Engineer: The target is the toxin-antitoxin biofilm protein TabA from Bacillaceae: MILDSYSNLNVYGAINGKIKMALDYIGKNDLSKLEMGRHDIDGDDVFLIIQNYHTKDIQEGVWEAHKKYIDIHYMIDGSELIGFANIDKLKVSQPYDEKDDCWLFSGEGDSITLDKGMFAIFFPQDVHMTSLIVQESKPVKKAVIKVRID

The starting design is a 91-residue minibinder: GRKMAELAELLRRLLDWLKRKEPEYESAEEKNRELLVKRIREAVEEHYSPEEIEEIKEEVERVMDEILEGKDLKEIKERLREKIEELEAAQ

Folding the sequences together gives this model.
């Protein structure tokens, strides 16, 4: 799991060319102007989803991980708490769903705060629980960029 | 009995799916509510057996109707949670 700020977008491109493409897109475009929904960067290989929502209580949170896509979460406006854990620390509660590229988990993990202008990268081993309240329920605008794993 | 516990588990899978989709649903306009309902229908057909679909059909249709009516997703999730608890208690 990576957590860093906008000023360090150029640090992680060497991991993977599609990750570089995604991070470059964040740096070259004003994401605050994008409407809610899906926007393609490179077809199904790299795309982003703009979301608007209110942060939710931890009891409404869901531990999830992905196998086909890497998640890059970029906070456009607002803040949220994100739970995270290595997949080896949690128990599978729902098996992998190929159509949703998702499997669900139960257990406990650590947390980080994703503030405006920060991004987090979740690889397949990074179980995460997003959209959580920091202090009180508040609106956020967030980009979730999906990067296909080859 | 066993059937009630099995139904509760099937509905719990649906509840967890809804929790995961909440960020997309809360900010959705009427058009996106129709798309969410379409996605629910597709997910049910893909992730449940025909027998399981028949068992959860009434509740799935109720959830889809509530979404199209524009009801608060928190209210929908709470009603589904209460149903699950009733089924688990009847075991």
């Amino acid at each position: 799991m990576i957590l860093d700020s906008y000023s360090n977008l150029n640090v992680y491109g060497a991991i993977n060319g599609k990750i570089k493409m995604a991070l470059d897109y964040i740096g070259k475009n004003d994401l605050s102007k994008l409407e809610m929904g899906r926007h393609d960067i490179d077809g199904d290989d790299v795309f982003l989803i703009i979301q608007n929502y209110h942060t939710k209580d931890i009891q409404e949170g869901v531990w999830e991980a992905h196998k086909k896509y890497i998640d890059i979460h970029y906070m456009i406006d607002g803040s949220e708490l994100i739970g995270f854990a290595n997949i080896d620390k949690l128990k599978v509660s729902q098996p992998y769903d190929e159509k949703d590229d998702c499997w669900l988990f139960s257990g406990e993990g650590d947390s980080i705060t994703l503030d405006k202008g920060m991004f987090a990268i979740f690889f397949p081993q990074d179980v995460h629980m997003t959209s959580l309240i920091v202090q009180e329920s508040k609106p956020v605008k967030k980009a979730v960029i999906k990067v296909r794993i080859d | 009995g066993r059937k009630m516990a099995e139904l509760a588990e099937l509905l719990r899978r649906l509840l967890d799916w809804l929790k995961r989709k909440e960020p997309e649903y809360e900010s959705a306009e009427e058009k996106n509510r129709e798309l969410l309902v379409k996605r629910i229908r597709e997910a049910v057909e893909e992730h449940y057996s025909p027998e399981e679909i028949e068992e959860i059909k009434e509740e799935v249709e109720r959830v889809m109707d509530e979404i199209l009516e524009g009801k608060d997703l928190k209210e929908i999730k709470e009603r589904l949670r209460e149903k699950i608890e009733e089924l688990e208690a009847a075991q």

Where do they meet?

Analyst: These structures and binding outcomes are all predictions, with no measurements behind them. The binder's first helix lies across the target's strand residues Tyr53, His54, Gln94 and Leu104 and neighboring loops, with binder Arg20 pairing with target Glu64 and Asp100. Helix 2 meets the target loop bearing Asp97, Lys99 and Asp100, while helix 4 reaches target Glu60.

Engineer: What does D16N+E78R do?

Analyst: It is predicted to boost binding and becomes the parent sequence. In helix 1, Asn16 keeps the aspartate's hydrogen bond to target Gln94 and its contact with Leu104. Arg78, in helix 4, has no steady partner in this model. Binder Glu24 settles against target Ile49 and Gln51, while binder His47 loses its hydrogen bond to target Asp97. The contacts offer no clear explanation, but shedding negative charge may suit this acidic site.

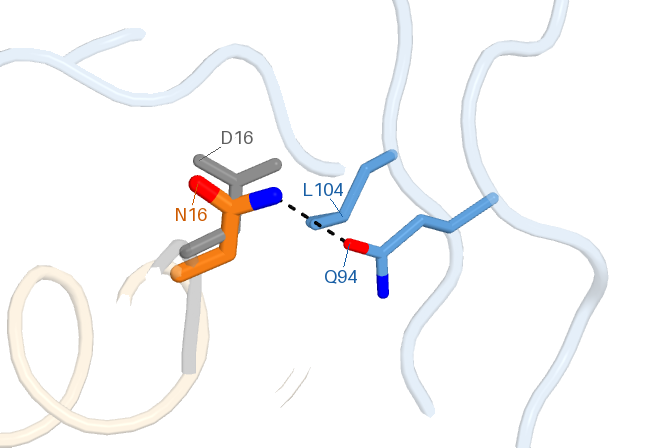
D16N near target Gln94 and Leu104, with the old side chain gray, the new one orange and target residues blue. Only one of the repeated predictions is pictured each time, with dashes for its possible hydrogen bonds; the text counts only contacts that most of the models share.

Engineer: And N16I+R20Q?

Analyst: This pair is predicted to diminish binding, so the parent stays. Isoleucine cannot make the side-chain hydrogen bond to target Gln94 and only grazes that residue and Leu104. Gln20 hydrogen-bonds to target Glu64, but lacks the charge for arginine's salt bridges to Glu64 and Asp100. Either loss could be responsible.

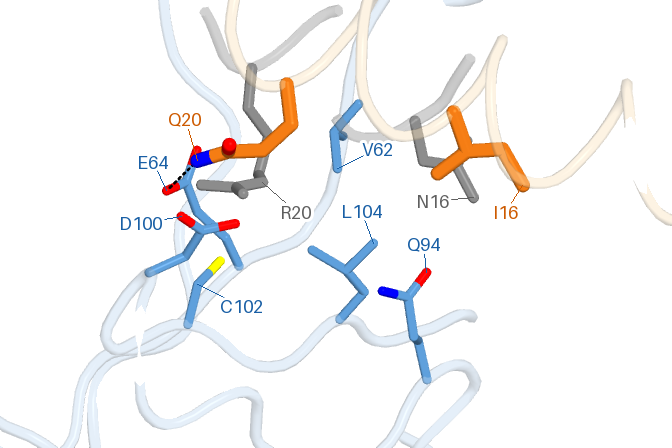
N16I+R20Q with target Val62, Glu64, Gln94, Asp100, Cys102 and Leu104.

Engineer: What about K19L+H47R+K77T+I84V?

Analyst: The combination is predicted to be beneficial, and all four substitutions enter the parent sequence. In helix 2, Arg47 forms salt bridges with target Asp97 and Asp100, where histidine had no steady contact. Leu19, in helix 1, preserves the backbone hydrogen bond to target Lys56 and the packing against Glu60 and Val62. In helix 4, Thr77 gives up a salt bridge to target Glu60, and Val84 stays off the interface. Binder Lys21 also gains target Asp100, and binder Lys74 gains target His54. Better charge pairing at the aspartates is plausible, though no substitution is isolated.

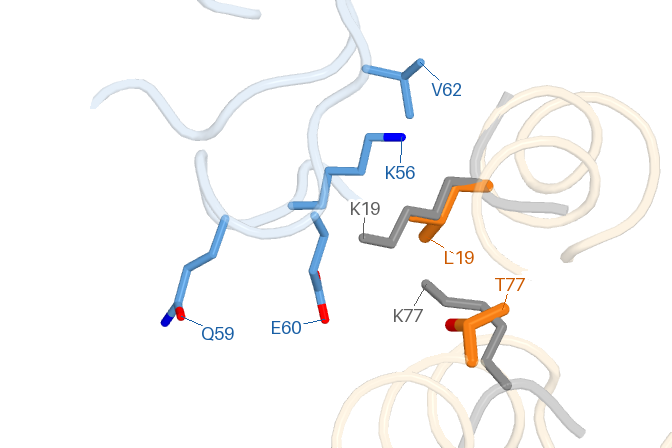
K19L and K77T with target Lys56, Gln59, Glu60 and Val62.

Engineer: How does E9K+A28G fare?

Analyst: It is predicted to be neutral, and the parent is retained. Position 9 in helix 1 has no steady target contact with either charge, and Gly28, in a loop, merely brushes target Met36. Both seem peripheral to the interface.

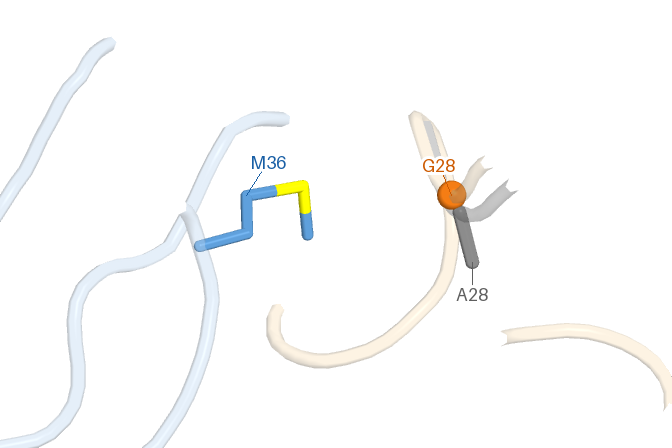
A28G near target Met36.

Engineer: What happens with R12T+K74L?

Analyst: Binding is predicted to diminish sharply, with no reliable placement on the target. In the parent, Arg12 of helix 1 only grazes target Gln94, while Lys74 of helix 4 rests against target His54 and hydrogen-bonds to its backbone. Leucine's side chain cannot donate that bond, which may contribute. The parent stands.

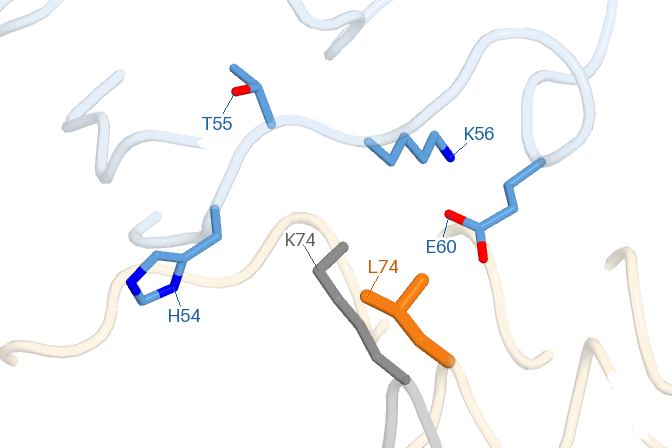
K74L, overlaid on the parent's pose, with target His54, Thr55, Lys56 and Glu60.

Engineer: Take P23F+E24H, both in helix 1.

Analyst: That is predicted to be strongly deleterious and is dropped. Pro23 sits against target Gln51 and Tyr53, whereas phenylalanine touches Tyr53 and Lys56. His24 adds a hydrogen bond to target Gln51, but binder Ser27 loses its bond to the backbone of target Asn52. Replacing compact proline with a bulky ring may shift how this stretch sits against the strand.

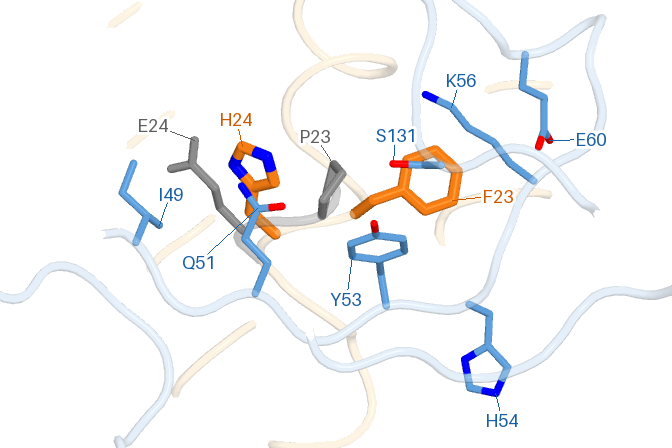
P23F+E24H with target Ile49, Gln51, Tyr53, His54, Lys56, Glu60 and Ser131.

Engineer: What of R13G+N16Q+E24K+R78H?

Analyst: A large loss of binding is predicted, and the complex is too uncertain to read, so the parent remains. There, binder Arg13 and Asn16 meet target Gln94, binder Glu24 touches target Gln51, and binder Arg78 now forms a salt bridge with target Glu60. The variant alters all of these, and glycine may also loosen helix 1.

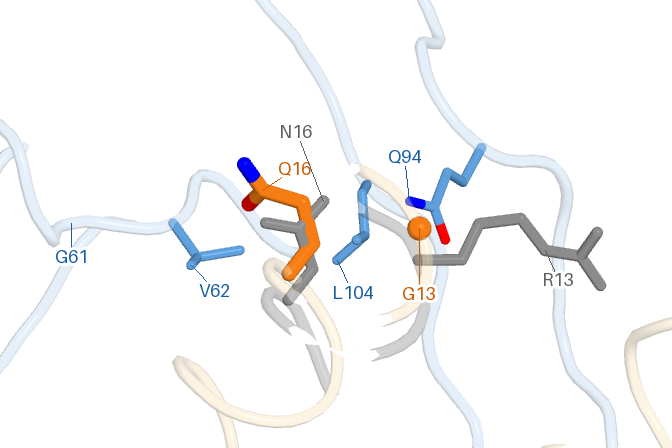
R13G and N16Q with target Gly61, Val62, Gln94 and Leu104.

Engineer: And R13Q+E24N?

Analyst: This too is predicted to diminish binding greatly and is set aside, again without a trustworthy pose. The original side chains lean against target Gln94 and Gln51, respectively. Such modest contacts do not readily explain the loss, although both replacements remove a charge and asparagine is less favorable in helices than glutamate.

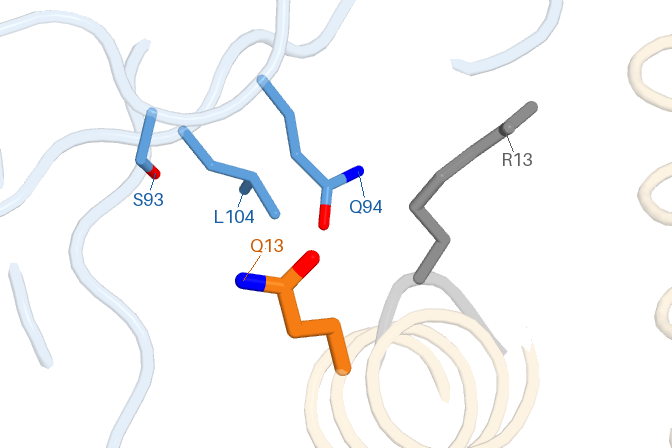
R13Q, overlaid on the parent's pose, with target Ser93, Gln94 and Leu104.

Engineer: What does E26Q+R47V give?

Analyst: A strongly deleterious prediction, leaving the parent in place. Gln26, in helix 1, keeps the contact with target Tyr53 and the bond to the His54 backbone, but loses glutamate's bond to the histidine side chain. Val47 is short and uncharged, so the salt bridges to target Asp97 and Asp100 disappear, and binder Glu46 ends up near the like-charged Asp97. New salt bridges from binder Arg39 to target Asp100 and binder Glu42 to target Lys99 apparently cannot compensate.

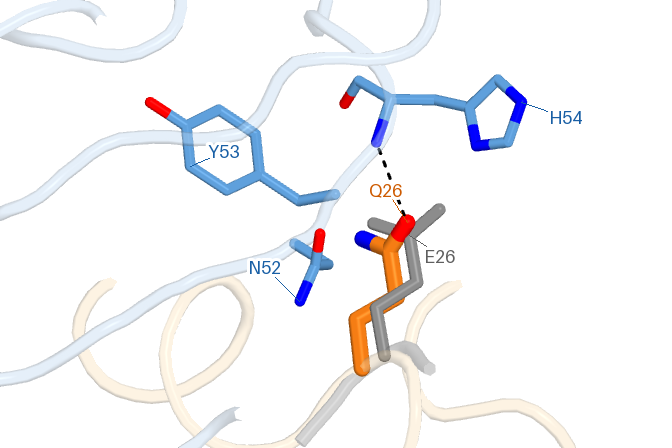
E26Q with target Asn52, Tyr53 and His54.

Engineer: How about W17R+R47H?

Analyst: It is predicted to diminish binding markedly and is not kept. In helix 1, Trp17's hydrogen bond to target Asp100 gives way to an Arg17 salt bridge with Asp97. His47 loses arginine's salt bridges and only skims target Pro95, Tyr96 and Asp97. Binder Asn16 also lets go of target Gln94 and Leu104. An arginine at 17 seems unable to stand in for the original pair.

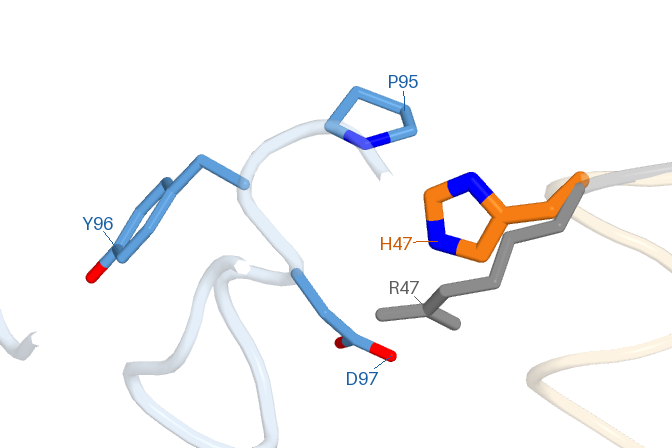
R47H with target Pro95, Tyr96 and Asp97, the parent binder overlaid on the variant's pose.

Engineer: What comes of L19Q+P23Y?

Analyst: The pair is predicted to be highly deleterious, so the parent holds. Gln19 still touches target Val62, but exchanges the backbone bond with Lys56 for a bond to the Glu60 backbone. Tyr23 meets target Gln51 and Tyr53, as proline does. However, binder Arg20, Glu24 and Ser27 lose packing with target Val62, Gln51 and Met36, respectively. The larger ring or the more polar residue at 19 may unsettle the helix.

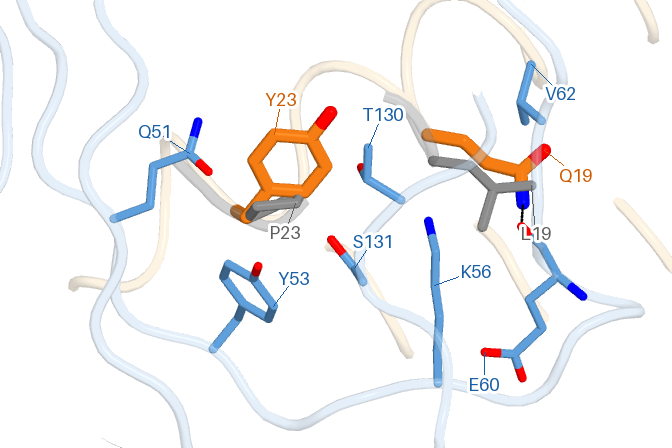
L19Q+P23Y with target Gln51, Tyr53, Lys56, Glu60, Val62, Thr130 and Ser131.

Engineer: Consider R20G+R78L.

Analyst: Predicted binding diminishes steeply, no dependable pose emerges, and the variant is discarded. In the parent, Arg20 lies against target Val62 and Cys102 and pairs with Asp100, while Arg78 pairs with target Glu60. Neither replacement can form a salt bridge, and glycine also removes the side-chain packing, which together could explain the loss.

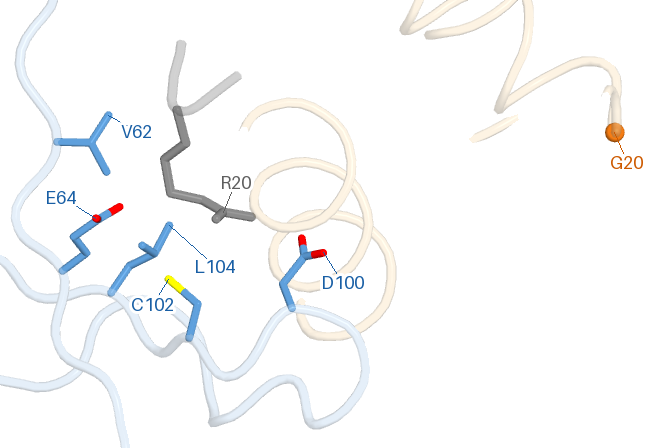
R20G, overlaid on the parent's pose, with target Val62, Glu64, Asp100, Cys102 and Leu104.

Engineer: And R20Y+R78W at the same positions?

Analyst: That is also predicted to be strongly deleterious, so both arginines stay. Tyr20 contacts target Glu64, His66, Asp100 and Cys102 but makes no salt bridge. Trp78 has no steady partner, and binder Glu22 lies near the like-charged target Glu60. Aromatic bulk appears to be a poor substitute for positive charge here.

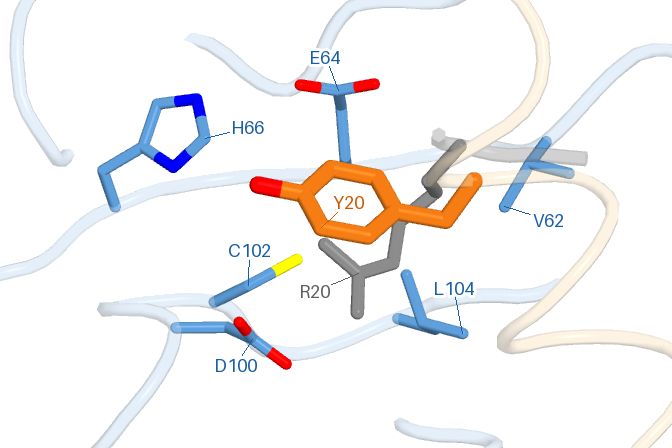
R20Y with target Val62, Glu64, His66, Asp100, Cys102 and Leu104.

Engineer: What does L35E+L36F do in helix 2?

Analyst: It is predicted to boost binding and becomes the parent sequence. Neither position has steady target contact before or after, so the effect is presumably indirect, perhaps through packing within the binder. Binder Ser27 gains contact with target Gln51 and a backbone-to-backbone hydrogen bond with Asn52. Meanwhile, binder Pro23 and Glu24 leave target Gln51, and binder Leu19 loses its bond to target Lys56.

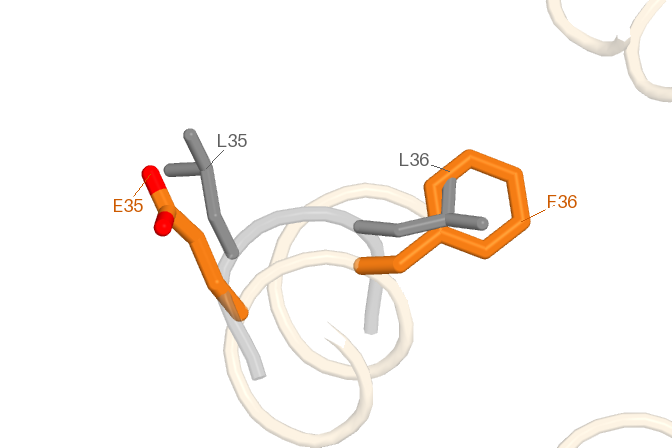
L35E+L36F, with no target residue close enough to be drawn.

Engineer: What about P23K+R78E?

Analyst: This is predicted to be deleterious, and the parent is unchanged. Lys23 keeps proline's contact with target Tyr53, adds Gln51, and hydrogen-bonds to Thr130 and Ser131. But Glu78 turns the salt bridge with target Glu60 into a meeting of like charges. Although binder Lys74 pairs with that glutamate instead, binder Glu22 also comes close to it, and binder Arg20 loses its bridge to target Glu64. Poorer charge matching may outweigh the added bonds.

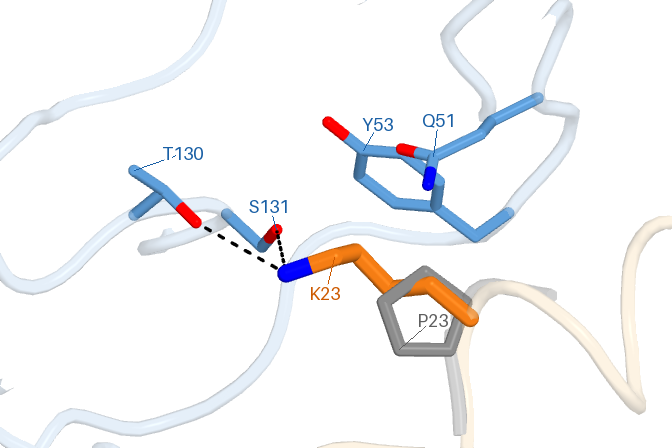
P23K with target Gln51, Tyr53, Thr130 and Ser131.

Engineer: And E46P+R47Q?

Analyst: It is predicted to diminish binding severely, with no credible arrangement of the complex. In the parent, Glu46 rests against target Lys99 and Arg47 pairs with target Asp97 and Asp100. Glutamine lacks the charge for that, and proline may distort helix 2. The parent is kept.

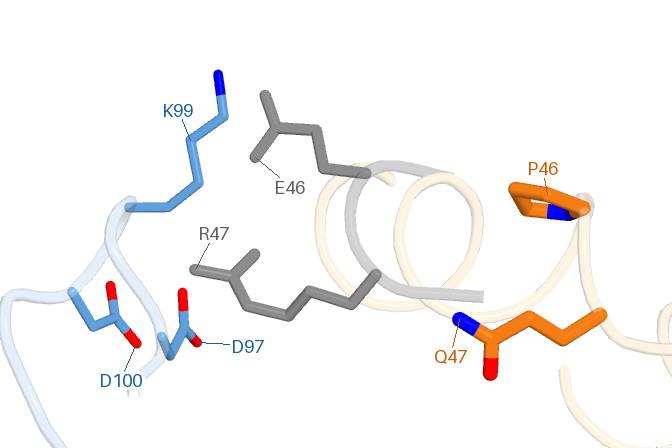
E46P+R47Q, overlaid on the parent's pose, with target Asp97, Lys99 and Asp100.

Engineer: Which design is best overall?

Analyst: The one carrying D16N+K19L+L35E+L36F+H47R+K77T+E78R+I84V, which has a confidently modelled interface and is predicted to bind far better than the start: GRKMAELAELLRRLLNWLLRKEPEYESAEEKNREEFVKRIREAVEERYSPEEIEEIKEEVERVMDEILEGKDLKEITRRLREKVEELEAAQ

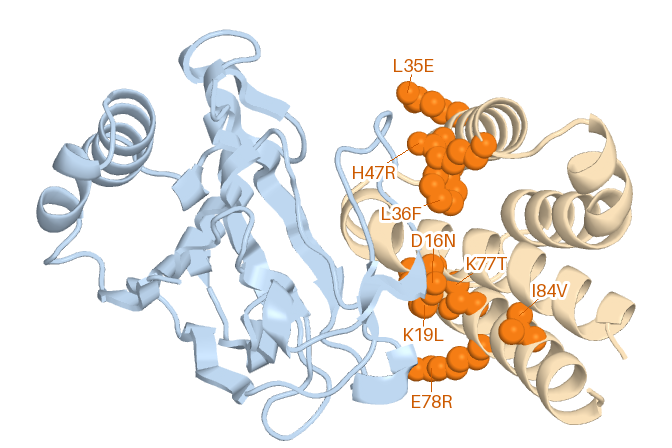
The final complex, with the target pale blue, the binder pale orange and side chains that differ from the start as orange spheres.

Engineer: So what does this target want from a binder?

Analyst: The predictions favor long, positively charged side chains facing its acidic residues: binder Arg20 at target Glu64 and Asp100, Lys21 at Asp100, Arg47 at Asp97 and Asp100, and Arg78 at Glu60.

Along helix 1, they favor a small hydrogen-bonding residue such as Asn16 at target Gln94, binder Trp17 bonding to target Asp100, and nonpolar Leu19 against target Val62. Compact binder Pro23 suits target Tyr53, while binder Glu26 and Ser27 bond to the backbone of target His54 and Asn52.

They disfavor removing those arginines' charges, placing acids beside target Glu60 or Asp97, putting aromatic rings at binder position 23, and introducing glycine or proline into the contacting helices. Every variant changes several residues, so these preferences are inferences about individual positions, best supported where a pattern recurs, as at binder positions 20, 47 and 78.